Designing a minibinder for a bacterial cupin protein

A phenylalanine heads a run of three aromatic residues in a surface loop of the target, a bacterial cupin type-2 domain-containing protein. Prolines and charged side chains surround it, forming the site for a 64-residue minibinder.

Target sequence: MDPKHGNLFADVPVGAPDEIFQPLLERKGLKIERIISNGQASPPGFWYDSPQDEWVMVVSGSAGIECEGDTAPRVMRPGDWLHVPAHCRHRVAWTDGGEPTVWLAVHCDAA

Starting binder: DRALVAQYRRALREFEAALKSGESRVDSTVKGPDGNVILPADLDYTPSQKKRVIRFLRQLLALQ

Predicted structure:
Amino acid sequence: MDPKHGNLFADVPVGAPDEIFQPLLERKGLKIERIISNGQASPPGFWYDSPQDEWVMVVSGSAGIECEGDTAPRVMRPGDWLHVPAHCRHRVAWTDGGEPTVWLAVHCDAA
Amino acid sequence: DRALVAQYRRALREFEAALKSGESRVDSTVKGPDGNVILPADLDYTPSQKKRVIRFLRQLLALQ
């Protein structure tokens, strides 16, 4: 396989009606992806509950992530990262309404 | 777990149908492996929210 490279800030659409999920690396038990949000958030009452761990960073923009048991969403600014252990319920409470939010997300099998 | 897979597949079909039809209301309760509610019944979804749920359900099915 040939090496691949890219830039997380390249080709970021502004105001897209749907989030954009771009796989960067995918193999058994591991997925790395860029996510672009333009104000989209989790549906009301929806909680993600995955058997994989997730490590996620906000590269630009901003977002609020709520983990079950939190009293308020955790504010994520550029450079902030969060490790969500497998089966830890969480959701995206909001993403920045004025500019795109670019995320880097890693999903991997739990230990 | 066969019951989880059946539940995820049913919900996926309902969300895919609602996305195609443009119907905002989807009545599809999904519970996680511990029995806790992941998707509550009878909510309104925007198209982007329906797509998020579809993506999530496909990911869960791929891990089974």

All structures and outcomes here are computed, and none has been confirmed by experiment. Each design is made from, and compared with, the best one so far, called the parent.

Q: What happens with histidine in place of Phe56 and isoleucine in place of Leu60, both in the binder's second helix?

A: Predicted binding is stronger, and this design becomes the parent. His56 keeps the phenylalanine's packing against target Phe46, Tyr48 and Asp49, reaches Ser50, and uses its polar ring to hydrogen-bond to the Asp49 backbone. Binder position 60 only grazes the target either way. The new bond is a plausible cause, though the replacements are not tested separately.

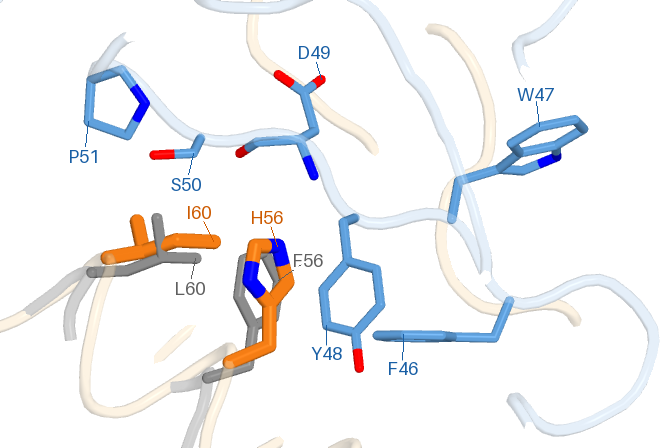
Histidine in place of Phe56 and isoleucine in place of Leu60 near target Phe46 and Asp49, with old side chains gray, new ones orange and target residues blue. Each close-up shows one of several predicted models, with close polar atoms joined by dashes; some don't hold up in repeat predictions, and the text doesn't count them.

Q: What about glycine in place of Ser48, lysine in place of Val53 and leucine in place of Ile60, along the same helix?

A: The design is predicted to bind far more weakly. No reliable pose emerges, so any explanation is tentative. Val53 rests against target Phe46 in the parent, a spot that may suit a charged lysine poorly, and glycine could loosen the helix.

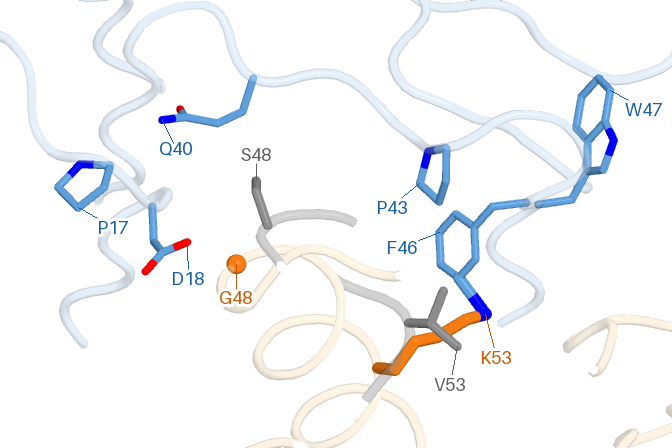
Lysine in place of Val53 and glycine in place of Ser48, with target Asp18 and Phe46.

Q: How does glutamate fare in place of Gln49, also in the second helix?

A: It is predicted to diminish binding. Both side chains lie against target Pro43, which offers nothing to offset a charge. Elsewhere, binder Asn36 gains a hydrogen bond to target Glu68, but binder Pro33 and Arg52 lose their packing against target His87 and Phe46, respectively.

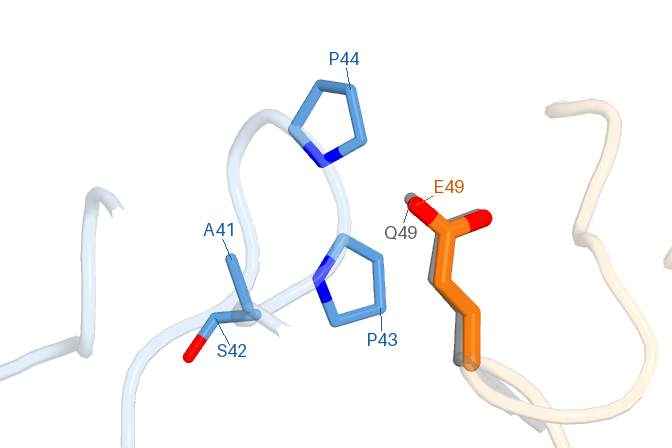
Glutamate in place of Gln49, beside target Pro43.

Q: What does glutamine do in place of Pro40, in the binder's loop?

A: Predicted binding is weaker. Packing against target Gly45 gives way to a backbone hydrogen bond with it, and binder Arg52 loses contact with target Phe46. Proline's rigid ring may hold the loop in a useful shape.

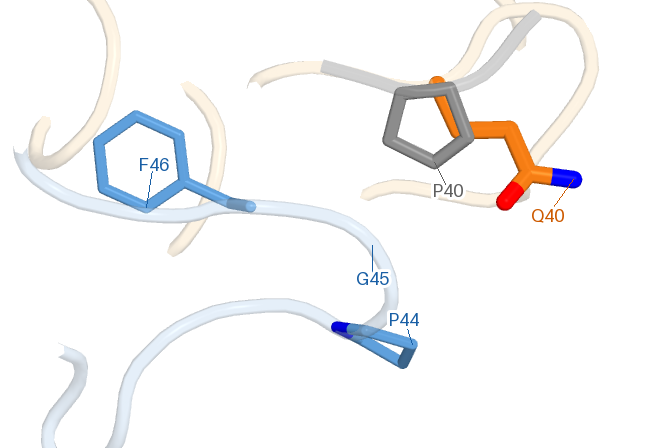
Glutamine in place of Pro40, beside target Gly45.

Q: And if glutamine in place of Pro40 comes together with glutamate in place of Gln49?

A: The pair is also predicted to bind more weakly. Gln40 hardly reaches target Gly45, Glu49 stays against target Pro43, and the contacts from binder Pro33 to target His87 and binder Arg52 to target Phe46 disappear.

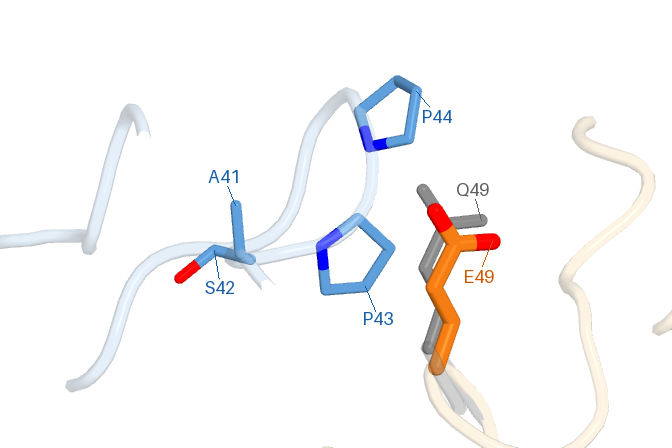
Glutamate in place of Gln49 in the paired design, near target Pro43.

Q: What follows from serine in place of Lys51, in the second helix?

A: This replacement is predicted to diminish binding. Lysine forms a salt bridge with target Asp18, whereas the short, neutral serine only brushes it. Losing that charge pair probably accounts for the result.

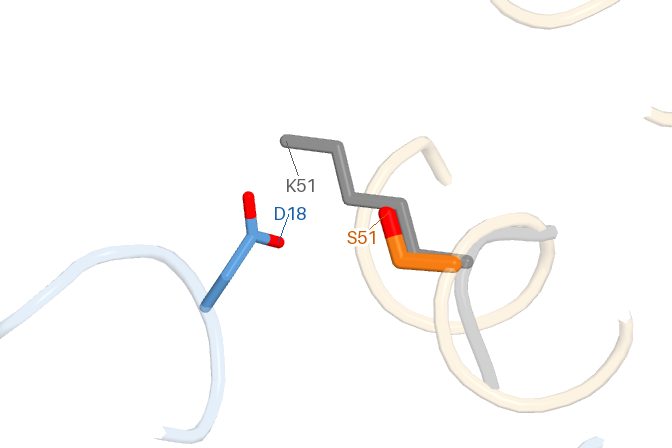
Serine in place of Lys51, beside target Asp18.

Q: Suppose that helix takes methionine in place of Ser48, leucine in place of Gln49 and lysine in place of Ile60?

A: Predicted binding is much weaker. The binder cannot be placed with confidence, so contacts cannot tell us which replacement is responsible. Of the three parent residues, only Gln49 sits firmly on the target, at Pro43.

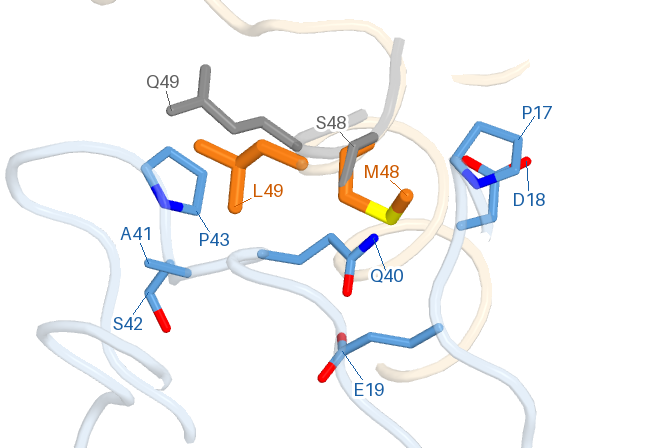
Leucine in place of Gln49 and methionine in place of Ser48, overlaid on the parent's pose near target Asp18 and Pro43.

Q: How does the loop respond to arginine in place of Asn36 with glutamine in place of Pro40?

A: The design is predicted to bind more weakly. Arg36 forms a salt bridge with target Glu68 and retains packing against target Arg89, although that brings like charges together. Gln40 contacts target Gly45, while binder Arg52 loses its hold on target Phe46 and its hydrogen bond to the Ala41 backbone. Gln40, unfavorable alone, may be the liability.

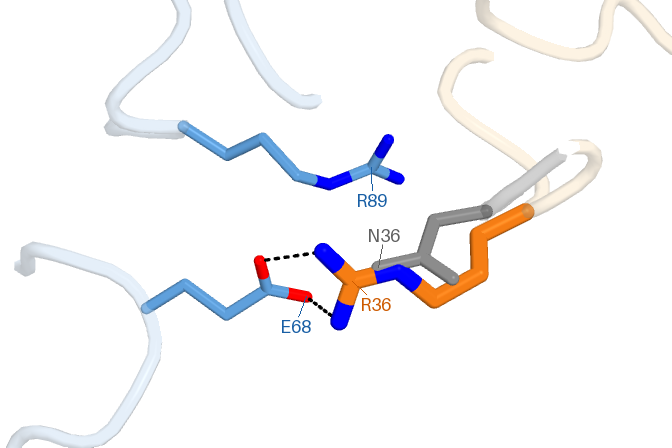
Arginine in place of Asn36, with target Glu68 and Arg89.

Q: What about glutamate in place of Ala17 in the first helix, arginine in place of Asn36 in the loop and valine in place of Arg52 in the second helix?

A: Together they are predicted to boost binding, and all three pass into the new parent. Glu17 makes no steady contact, and Arg36 again pairs with target Glu68. Val52 gives up arginine's salt bridge to target Glu19 and hydrogen bonds to Ala41 and Tyr48, settling against target Pro43 and Phe46. Binder Ser48 also gains a hydrogen bond to target Asp18. A compact nonpolar side chain may suit the proline and phenylalanine rings, but no single replacement can be credited.

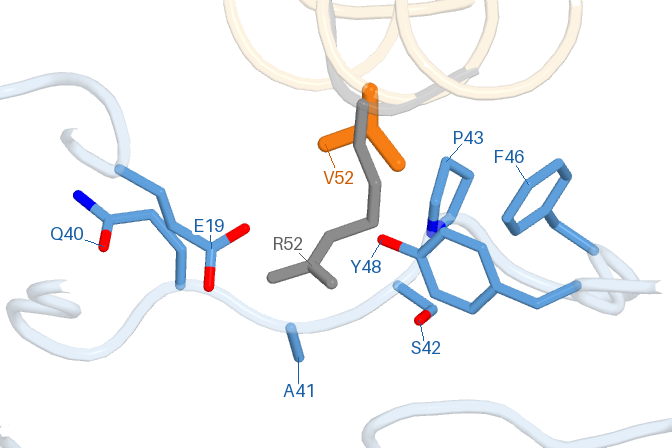
Valine in place of Arg52, among target Glu19, Pro43, Phe46 and Tyr48.

Q: What comes of arginine in place of Ile60 and threonine in place of Leu63, late in the second helix?

A: Predicted binding is far weaker. Arg60 hydrogen-bonds to the target's Asp49 backbone and meets Ser50 and Pro51, but the smaller Thr63 largely loses leucine's packing against target Pro51 and Gln52. Binder Ile38 also stops packing against target Trp47 and Asp49. These losses may outweigh the new bond.

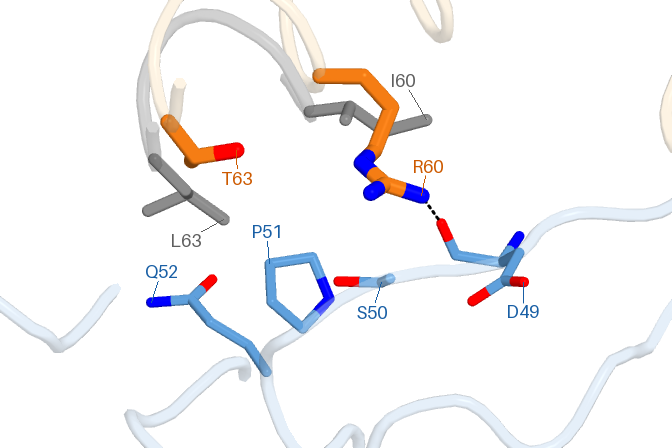
Arginine in place of Ile60 and threonine in place of Leu63, along target Asp49 to Gln52.

Q: How about phenylalanine in place of Ile38 in the loop and histidine in place of the terminal Gln64?

A: Predicted binding is about the same, so the parent stays. Phe38 keeps the backbone hydrogen bond to target Trp47 and the packing against Trp47, Asp49 and Arg89, while His64 merely skims target Pro51. Binder position 38 seems to accept either hydrophobic side chain.

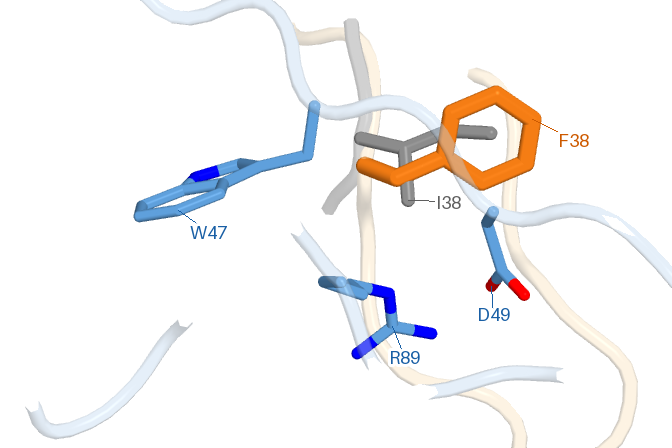
Phenylalanine in place of Ile38, with target Trp47, Asp49 and Arg89.

Q: What does glutamate in place of Gln49 do in the current parent?

A: Again the design is predicted to bind more weakly. Contact with target Pro43 persists, but binder Pro33, Ile38 and Val52 lose packing against target His87, Trp47 and Phe46, respectively. A charge here appears to unsettle the wider interface.

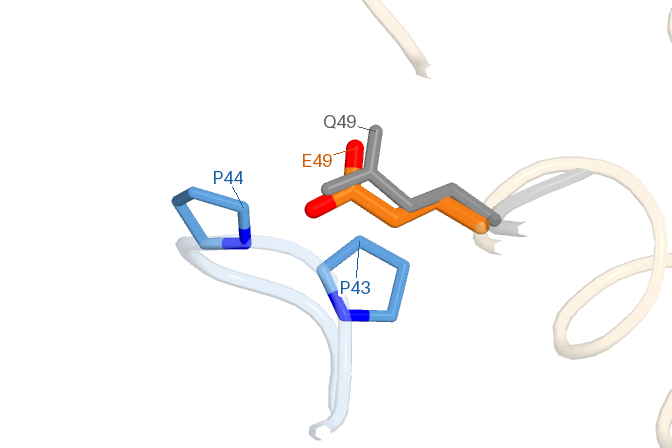
Glutamate in place of Gln49, near target Pro43 and Pro44.

Q: What happens with asparagine in place of Pro33 and alanine in place of Asp34 in the loop, plus valine in place of Gln49?

A: The set is predicted to diminish binding sharply. Asn33 scarcely meets target His87, where proline packs, and Ala34 cannot keep aspartate's salt bridge to target Arg89. Val49 still touches target Pro43, but binder Tyr45 and Val52 no longer pack there. Any of these losses could contribute.

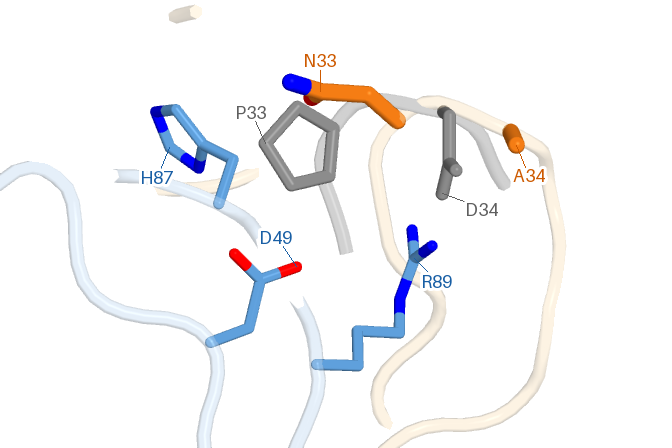
Asparagine in place of Pro33 and alanine in place of Asp34, near target His87 and Arg89.

Q: How does glutamate fare in place of Leu43, in the loop?

A: The design is predicted to bind more tightly and becomes the parent. Either residue only brushes target Pro44, so direct contacts do not explain the gain. The effect may be indirect: binder Tyr45 now packs against Pro44 and hydrogen-bonds to its backbone, and binder Val52 reaches target Tyr48.

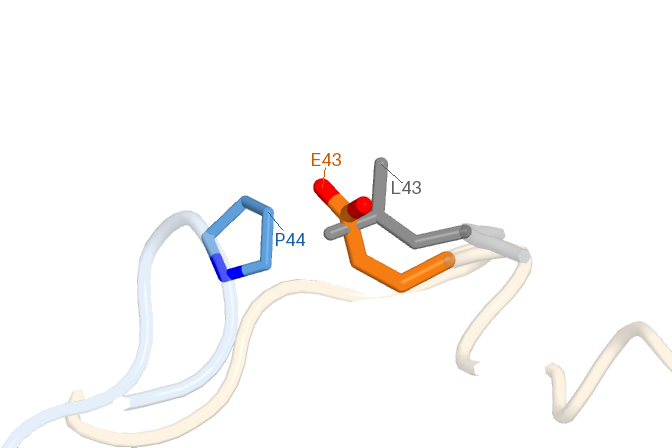
Glutamate in place of Leu43, near target Pro44.

Q: With Glu43 in the binder, what does glutamine in place of Pro40 do?

A: Predicted binding is much weaker. Gln40 both touches target Gly45 and forms a backbone hydrogen bond with it, while binder Tyr45 loses its packing against target Pro44. The contacts hardly explain so large a drop, which again suggests a role for proline's rigidity.

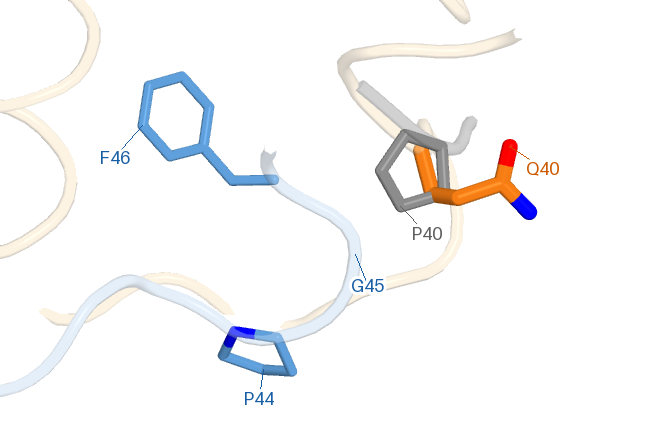
Glutamine in place of Pro40, with target Pro44, Gly45 and Phe46.

Q: What about isoleucine in place of Leu39, next door in the loop?

A: It is predicted to boost binding and is kept. Leucine only grazes target Phe46 in the parent, whereas isoleucine packs against it. Branching nearer the backbone may fit this spot better, even though binder Tyr45 loses its contacts with target Pro44 and binder Val52 leaves target Tyr48.

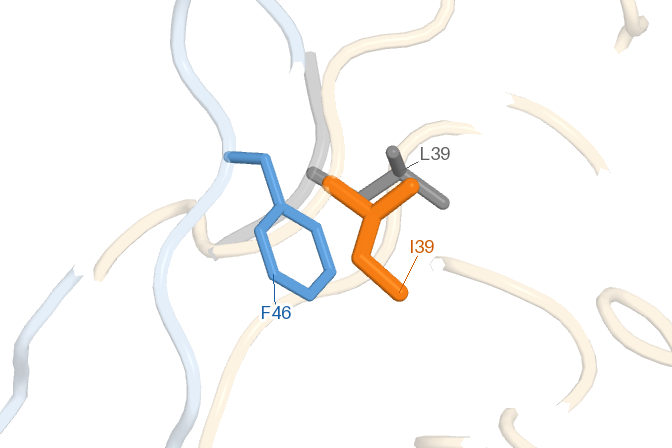
Isoleucine in place of Leu39, beside target Phe46.

This last design is the best overall, with a confidently modelled interface and far stronger predicted binding than the start. It carries Glu17, Arg36, Ile39, Glu43, Val52, His56 and Ile60.

Final binder: DRALVAQYRRALREFEEALKSGESRVDSTVKGPDGRVIIPADEDYTPSQKKVVIRHLRQILALQ

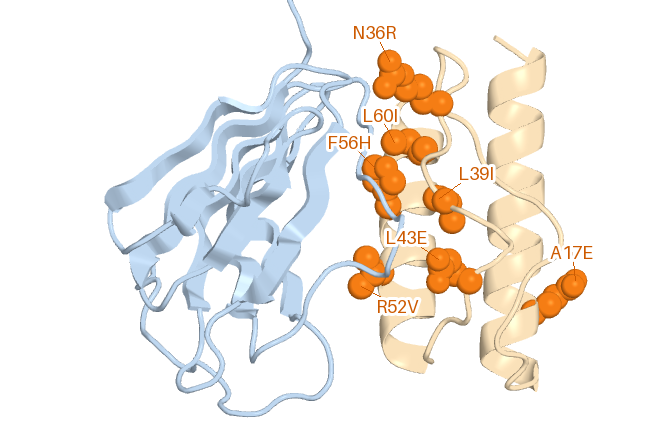
The final complex, with the target pale blue, the binder pale orange and side chains that differ from the start as orange spheres.

The predictions favor a binder that surrounds target Phe46 with compact hydrophobic side chains, here Ile39, Val52 and Val53, alongside a His56 that both packs and hydrogen-bonds to the target's Asp49 backbone. In the binder's loop, they favor proline at 40, glutamate over leucine at 43, and a hydrophobic residue at 38 whose backbone pairs with target Trp47. Binder Pro33 and Leu63 cover target His87 and Pro51. Complementary charges complete the interface, with binder Lys51, Arg55, Arg36 and Asp34 meeting target Asp18, Glu33, Glu68 and Arg89, respectively, though only Lys51 is tested alone.

The binder replacements to avoid, by these predictions, are glutamine at 40, glutamate at 49 and serine at 51. Designs with a positive charge at 53 or 60, or a smaller residue at 63, also fare poorly, though always in company with other replacements.